# Antibody Fv variants against a Roseobacteraceae acyl carrier protein

The target is an acyl carrier protein from Roseobacteraceae: MTESEVWQRLTSVFQDVFEDDEITLSPETTAEAIEDWDSLTNIQLLIAIEKAFPGLQFSTGEVANLQNVGDLVSAIIKRVAT

Starting Fv, with heavy (HC) and light (LC) chains each numbered sequentially: VH: EVQLVQSGAEVKKPGSSVKVSCKASGGSLRNLVISWVRQAPGQGLEWMGVILVKRGTTNYAQKFQGRVTITADESTSTAYMELSSLRSEDTAVYYCARETTIGWFTFIDYWGQGTLVTVSS VL: NFMLTQPHSVSESPGKTVTISCTRSSGIGILFFIQWYQQRPGSAPTTVIYEGTKRFSGVPDRFSGSIDSSSNSASLTISGLKTEDEADYYCQSIDRDTIGRVFGGGTKLTVL

Predicted structure:
Amino acid sequence: MTESEVWQRLTSVFQDVFEDDEITLSPETTAEAIEDWDSLTNIQLLIAIEKAFPGLQFSTGEVANLQNVGDLVSAIIKRVAT
Amino acid sequence: EVQLVQSGAEVKKPGSSVKVSCKASGGSLRNLVISWVRQAPGQGLEWMGVILVKRGTTNYAQKFQGRVTITADESTSTAYMELSSLRSEDTAVYYCARETTIGWFTFIDYWGQGTLVTVSS
Amino acid sequence: NFMLTQPHSVSESPGKTVTISCTRSSGIGILFFIQWYQQRPGSAPTTVIYEGTKRFSGVPDRFSGSIDSSSNSASLTISGLKTEDEADYYCQSIDRDTIGRVFGGGTKLTVL
Repeated sequence: MTESEVWQRLTSVFQDVFEDDEITLSPETTAEAIEDWDSLTNIQLLIAIEKAFPGLQFSTGEVANLQNVGDLVSAIIKRVAT
Repeated sequence: EVQLVQSGAEVKKPGSSVKVSCKASGGSLRNLVISWVRQAPGQGLEWMGVILVKRGTTNYAQKFQGRVTITADESTSTAYMELSSLRSEDTAVYYCARETTIGWFTFIDYWGQGTLVTVSS
Repeated sequence: NFMLTQPHSVSESPGKTVTISCTRSSGIGILFFIQWYQQRPGSAPTTVIYEGTKRFSGVPDRFSGSIDSSSNSASLTISGLKTEDEADYYCQSIDRDTIGRVFGGGTKLTVL
């Protein structure tokens, strides 16, 4: 997958989970940028991301080092190579 | 610092219902998320369900689906757990607990003091 | 659907080190958080470890958490054991199918 394809798919996942087609993502996006990002939607989001990128598996330690959506995209690209 | 204060102990008969309250105060209460966890005497912790107070969105454990109703009043930062059709095995301490998210992780940071509910005939 | 398995009890002498395991019963997927809670007799639980390895505010540094993703397990390690550490310890995670919170069965730590 190209980086552009990862960004497009990830944006669709966010829009679907938060039920907000106006959401746009940037490399700097964190939970504070999205008002409805809470402990309930966060769990839904992580599960939806895993489903949207087949073969994506993060360890807890790897997820802990992802500080923003830019880090998430970089980690997805590394994991969905082929 | 957040505090969770629960309603007092209750004694109930089988077949009745109980409603336990949990009021959050102090600290930042933005996007308050409350889980309910019970503990029967001498037993472990058992999760019952969660509510996002702002939206009223809930998720219930399968075991309690159909018997538990979790509600909230955002204006008072109070969550409620109602358990119906009580049986003796529902005798337990019922805890509310605040969930928080740091980065990508969700966990409980503060627990209420617990509410003992005794179901006996 | 999965379970979190903990030893029923562990014991060790003051000043020694103990490790409490928490093993996920099955499944491959994101083990994206494991929490540890301490419950002293007659008290509400308190949070000890979040994100598998991070100490909650006020928790002594003799408490540490670790994750082994290859074995689907987490561990709570308590060094320099004190009698005040005698408690029940619970691990907790999320069921990825139901989004439900899952607790381990708990481990009774006795400090002899």

All structures here are predicted, and every binding outcome is computed from them rather than measured.

## LC Leu31 to Pro

In the starting design, the backbone of LC Leu31 in CDR-L1 hydrogen-bonds to target Thr60. With proline there, the design ranks about the same, so leucine stays. Proline rests against target Phe58, Ser59, Thr60 and Val63, which may offset losing the hydrogen bond and the contact between LC Phe32 and target Leu46.

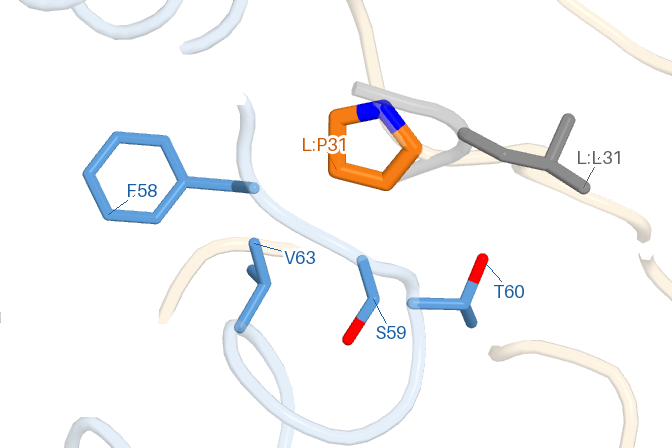
LC Leu31 (gray) to Pro (orange), with target Phe58, Ser59, Thr60 and Val63 (blue). The close-ups each come from a single predicted structure, whose polar contacts are dashed; the discussion ignores those that don't recur across predictions.

## LC Ile34 to Leu

LC Ile34, also in CDR-L1, has no consistent target contact. The leucine design ranks far higher and becomes the best design so far. Leucine lies against target Thr60 and hydrogen-bonds to it through the backbone, while LC Ile30 reaches target Ser59 and HC Trp104 shifts its contacts. Moving the side-chain branch away from the backbone may let the loop settle closer.

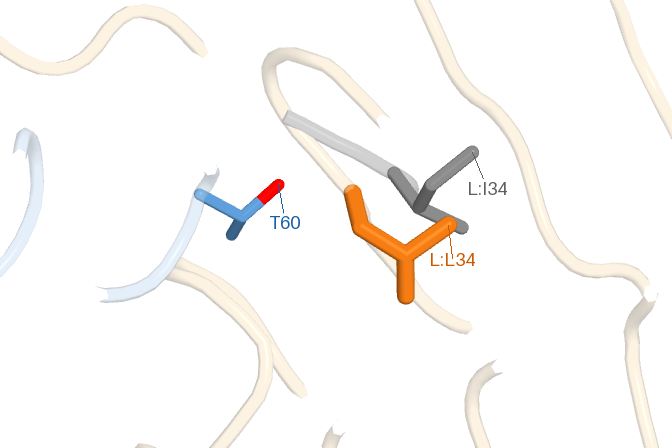
LC Ile34 to Leu, beside target Thr60.

## HC Thr101 to Val and HC Trp104 to Phe

In CDR-H3, HC Thr101 touches target Ser39 and Asn42, and HC Trp104 occupies a largely hydrophobic pocket that includes target Phe14, Trp37, Leu45 and Leu66. Valine and phenylalanine together are expected to enhance affinity greatly, and both are carried forward.

Valine stays against target Asn42. Phenylalanine keeps the backbone hydrogen bond to that residue and now meets target Leu46 and Leu72. The smaller ring may fit the pocket more easily, although the credit cannot be divided between the replacements.

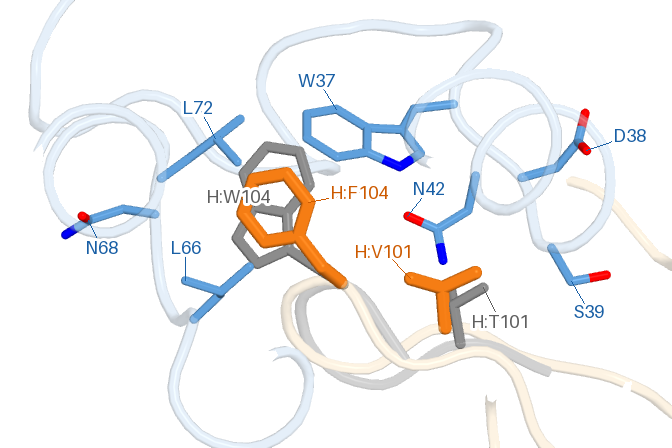
HC Thr101 to Val and HC Trp104 to Phe, with target Trp37, Asn42, Leu66 and Leu72.

## HC Arg30 to Asn and HC Arg55 to His

HC Arg30 in CDR-H1 hydrogen-bonds to the backbone of target Ile34, and HC Arg55 in CDR-H2 forms a salt bridge with target Asp36. The replacements are predicted to be tolerated without gain and are not kept. Asparagine makes no lasting contact and histidine only grazes target Asp36, suggesting that neither arginine is essential.

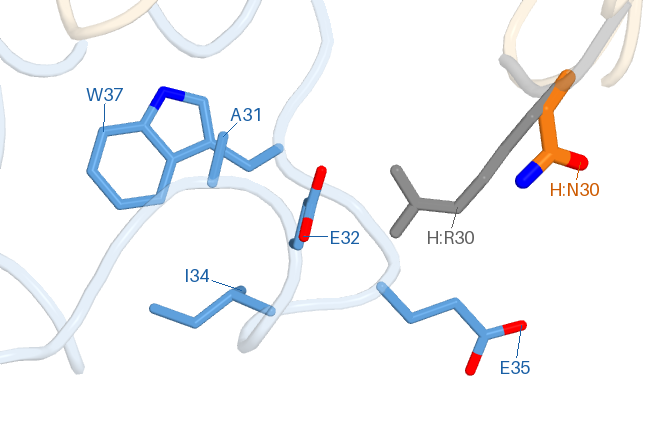
HC Arg30 to Asn, near target Ala31, Ile34 and Glu35.

## LC Leu31 to Val and LC Arg96 to Thr

The LC Leu31 backbone bonds to target Thr60. LC Arg96 in CDR-L3 pairs with target Glu50, touches Gln57 and bonds to the Phe58 backbone. With valine and threonine, the design ranks lower and is set aside. Valine merely brushes target Ser59, and threonine contacts target Ile47. The lost polar bonds probably matter, but either replacement could be responsible.

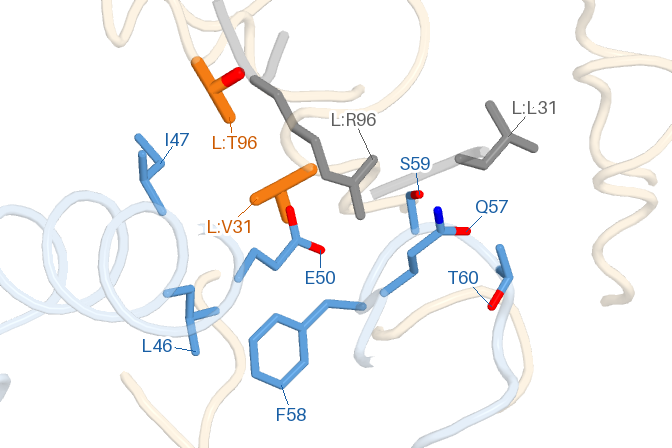
LC Leu31 to Val and LC Arg96 to Thr, with target Ile47, Glu50, Ser59 and Thr60.

## LC Arg101 to Glu

LC Arg101 in CDR-L3 makes only glancing contact with target Leu40 and Ile43. Glutamate is expected to reduce affinity, so arginine remains. The new side chain has no stable target contact, and HC Glu99 loses its hydrogen bond to target Ser39. Reversing the charge may disturb that glutamate, and may also be unfavorable near an acidic target.

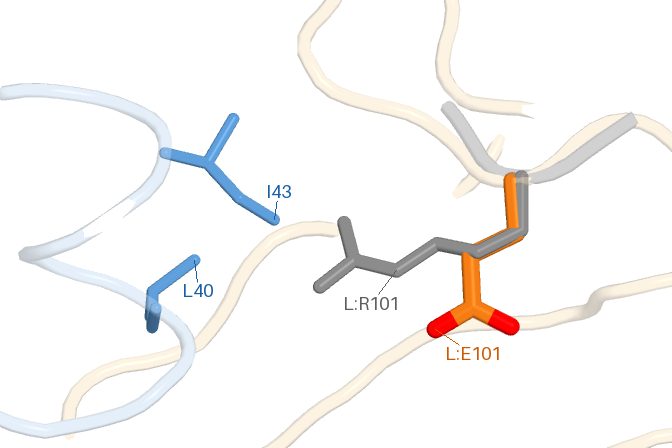
LC Arg101 to Glu, near target Leu40 and Ile43.

## HC Val33 to Leu

HC Val33 in CDR-H1 sits against target Leu40. Leucine is predicted to be damaging and is dropped. It touches target Ser39 as well as Leu40, but HC Arg30 and HC Asn31 lose hydrogen bonds to the target backbone. The longer side chain probably nudges the loop away.

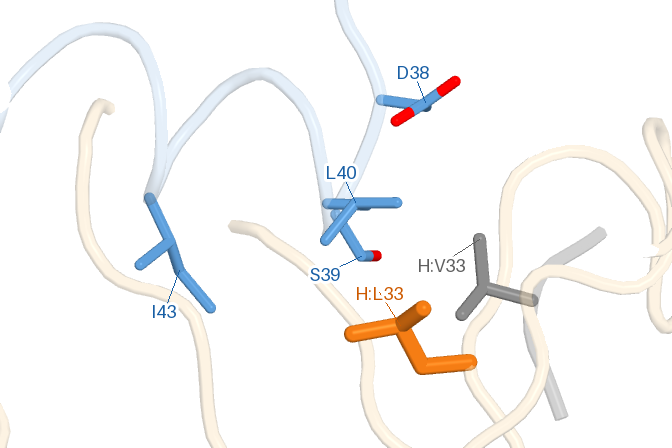
HC Val33 to Leu, with target Asp38, Ser39, Leu40 and Ile43.

## HC Phe104 to Ile

HC Phe104 lies among target Trp37, Leu46, Leu66, Asn68, Val69 and Leu72. Isoleucine ranks lower than the best design so far, so phenylalanine stays. Contacts with target Leu46, Val69 and Leu72 disappear, and new ones elsewhere do not compensate. Isoleucine is hydrophobic but seems too short to fill the pocket.

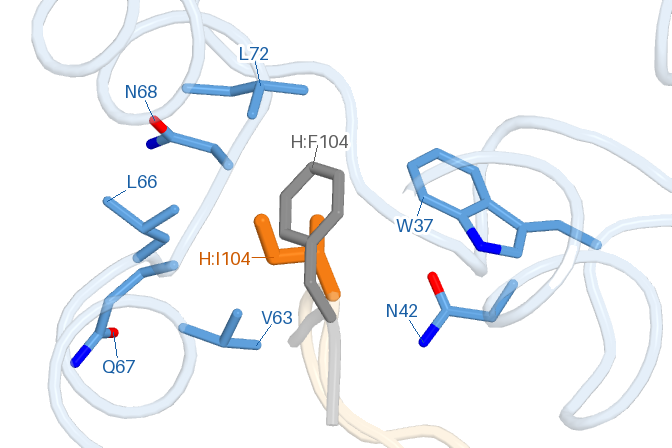
HC Phe104 to Ile, with target Trp37, Leu66, Asn68 and Leu72.

## HC Arg30 to Ser and HC Phe105 to Pro

HC Arg30 bonds to the backbone of target Ile34, while HC Phe105 in CDR-H3 covers target Thr60 and Val63. The design with serine and proline ranks far lower and is discarded. Serine has no consistent contact, proline touches target Ala64, and HC Thr106 loses its bond to target Ser39. Since HC position 30 accepted asparagine, proline's restricted backbone is the likelier cause, though it is not tested alone.

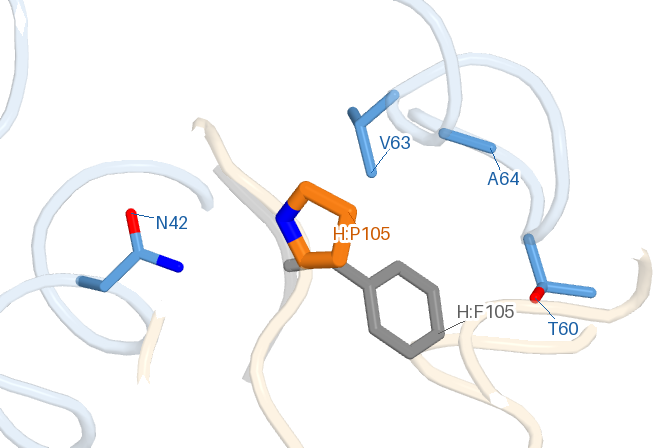
HC Phe105 to Pro, with target Thr60, Val63 and Ala64.

## HC Phe105 to Ser

Here the only replacement is serine for the HC Phe105 ring that covers target Thr60 and Val63. It is predicted to be advantageous, giving a new best design so far. Serine itself hardly reaches the target, but LC Glu51 now hydrogen-bonds to target Thr60 and contacts Val63, while CDR-L1 gives up some backbone bonds to Thr60. A small residue without proline's constraint apparently makes room for the glutamate.

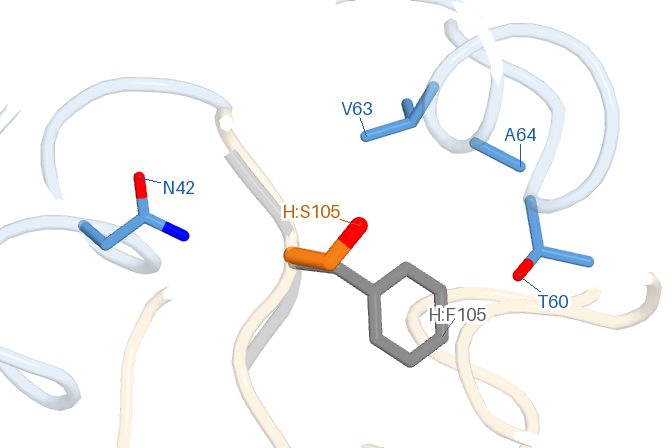
HC Phe105 to Ser, with target Asn42, Thr60, Val63 and Ala64.

## HC Phe104 to Arg

HC Phe104 holds its earlier pocket contacts and now also touches target Leu45. Arginine is expected to reduce affinity sharply and is not adopted. The backbone bond to target Asn42 survives, but packing shrinks to target Leu66. A charged group is probably too costly to bury among these nonpolar side chains.

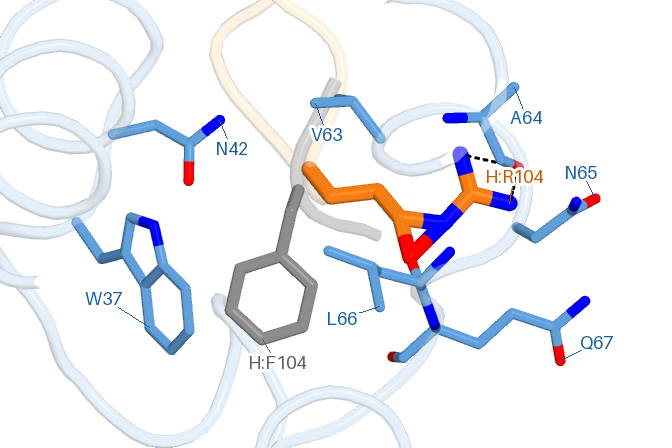
HC Phe104 to Arg, with target Trp37, Asn42 and Leu66.

## HC Thr106 to Met and LC Glu51 to Asp

HC Thr106 in CDR-H3 hydrogen-bonds to target Ser39 and Asn42, and LC Glu51 in CDR-L2 to target Thr60. Methionine and aspartate together rank lower, and neither is retained. These hydrogen bonds vanish, leaving methionine against target Ser39 and Ile43 and aspartate against target Ala64. The missing hydroxyl, the shorter acid or both could explain the decline.

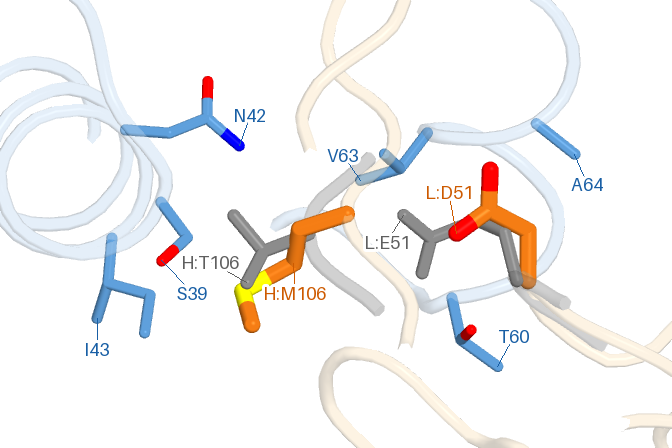
HC Thr106 to Met and LC Glu51 to Asp, with target Ser39, Asn42, Thr60 and Ala64.

## LC Lys54 to Ile

LC Lys54 in CDR-L2 leans on target Ala64. Isoleucine leaves the ranking essentially unchanged, and lysine stays. The same contact forms, so it probably does not depend on charge.

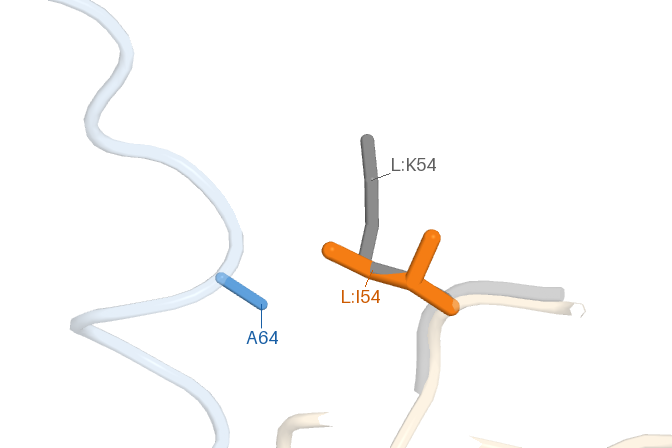
LC Lys54 to Ile, beside target Ala64.

## HC Leu52 to Trp and HC Ser105 to Tyr

HC Leu52 in CDR-H2 contacts target Asp38, while HC Ser105 skims target Asn42, Val63 and Ala64. The aromatic pair is predicted to be severely damaging and is left behind.

Tryptophan hydrogen-bonds to target Asp38 and reaches Asp36 and Thr41, and tyrosine covers target Thr60, Val63 and Ala64. However, LC Glu51 loses its bond to target Thr60, and HC Val33 leaves target Leu40. Either bulky ring may gain its contacts by displacing more useful ones.

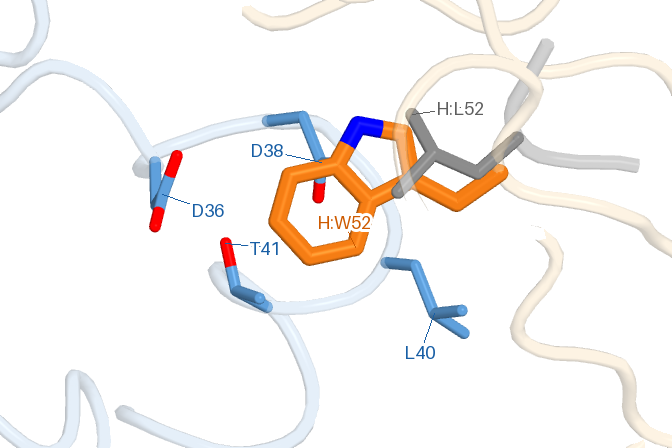
HC Leu52 to Trp, with target Asp36, Asp38, Leu40 and Thr41.

## LC Ile30 to Tyr and LC Leu31 to Trp

LC Ile30 touches target Gln57 and Ser59, and LC Leu31 shares a backbone hydrogen bond with target Thr60. With tyrosine and tryptophan, the design ranks lower and is not kept. Tyrosine lies on target Phe58 and Ser59, which tryptophan scarcely reaches. LC Leu34 and LC Glu51 lose their bonds to target Thr60, suggesting that the added bulk shifts the light chain.

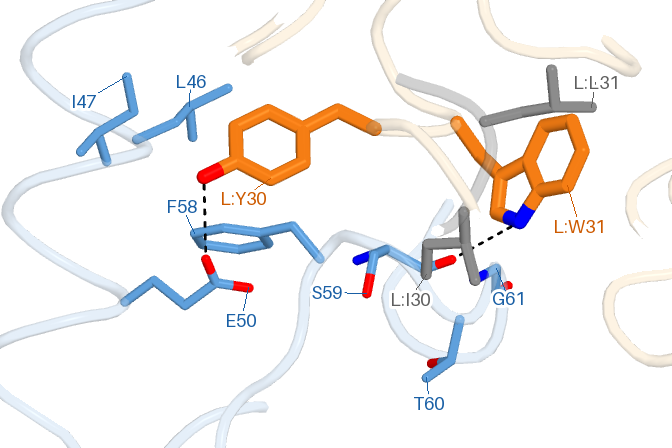
LC Ile30 to Tyr and LC Leu31 to Trp near target Phe58, Ser59 and Thr60, with the old binder overlaid on the new pose.

## HC Arg30 to Lys and LC Phe32 to Lys

HC Arg30 now bonds to the target backbone at Ala31, Ile34 and Glu35, and LC Phe32 in CDR-L1 rests on target Leu46 and Ile47. The lysines are predicted to be neutral overall and are not carried forward. HC Lys30 touches target Glu35, while LC Lys32 forms a salt bridge with target Glu50 and bonds to the Phe58 backbone. These polar contacts may balance the lost hydrophobic packing.

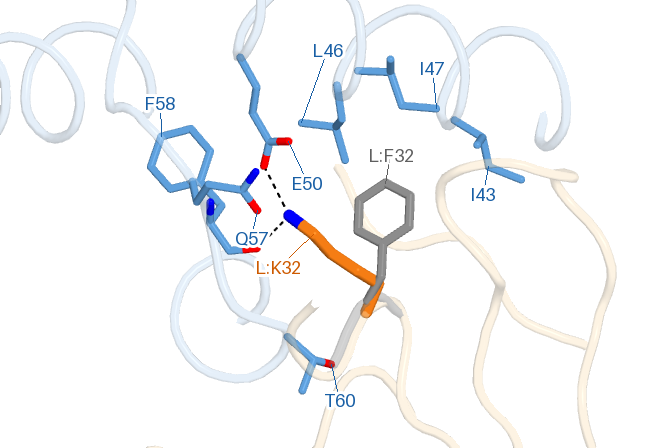
LC Phe32 to Lys, with target Leu46, Ile47, Glu50 and Phe58.

## HC Arg30 to Lys

This design replaces only HC Arg30, with its bonds to target Ala31, Ile34 and Glu35. It ranks about level with the best design so far, which stands. Lysine only just reaches target Glu32 and Glu35, so the arginine's hydrogen bonds appear to add little, perhaps because water can substitute for them.

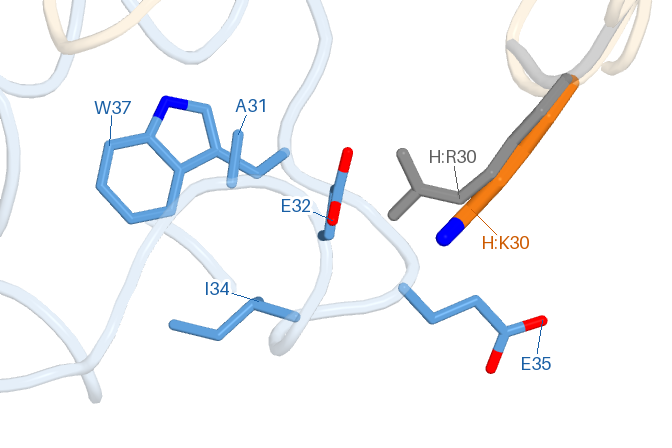
HC Arg30 to Lys, near target Ala31, Glu32, Ile34 and Glu35.

## The overall best design and what the target favors

The best design combines LC Ile34 to Leu, HC Thr101 to Val, HC Trp104 to Phe and HC Phe105 to Ser. It ranks far higher than the start, and its interface is predicted with confidence.

Its sequence: VH: EVQLVQSGAEVKKPGSSVKVSCKASGGSLRNLVISWVRQAPGQGLEWMGVILVKRGTTNYAQKFQGRVTITADESTSTAYMELSSLRSEDTAVYYCARETVIGFSTFIDYWGQGTLVTVSS VL: NFMLTQPHSVSESPGKTVTISCTRSSGIGILFFLQWYQQRPGSAPTTVIYEGTKRFSGVPDRFSGSIDSSSNSASLTISGLKTEDEADYYCQSIDRDTIGRVFGGGTKLTVL

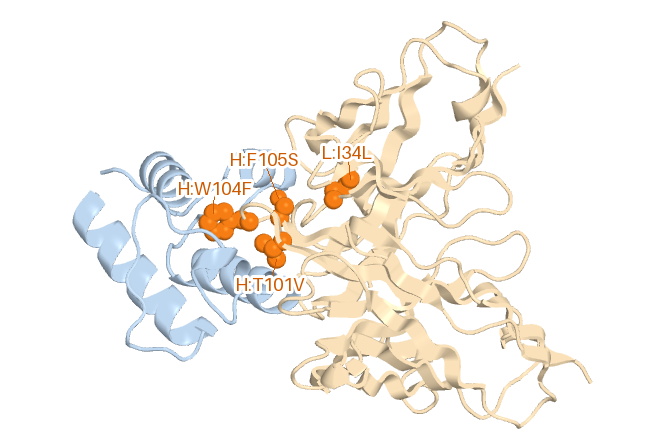
The whole complex, with the target pale blue, the binder pale orange and side chains that differ from the start as orange spheres.

The predictions favor a CDR-H3 that places phenylalanine at HC 104 in the pocket around target Trp37, Leu46, Leu66 and Leu72. Beside it, HC Val101 and the hydroxyl-bearing HC Thr106 meet target Ser39 and Asn42, although neither is tested alone. The other focus is target Thr60, where the preferred arrangement has leucine at LC 34 and a small serine at HC 105 that seems to admit LC Glu51.

Around these sites, the predictions favor compact valine at HC 33 and arginine over glutamate at LC 101. The salt bridge from LC Arg96 to target Glu50 may also be worth keeping, while HC 30 and LC 54 are more permissive. Avoid a charged or shorter aliphatic residue at HC 104. On the less certain evidence of paired replacements, also avoid proline at HC 105 and large aromatics at HC 52, HC 105, LC 30 and LC 31.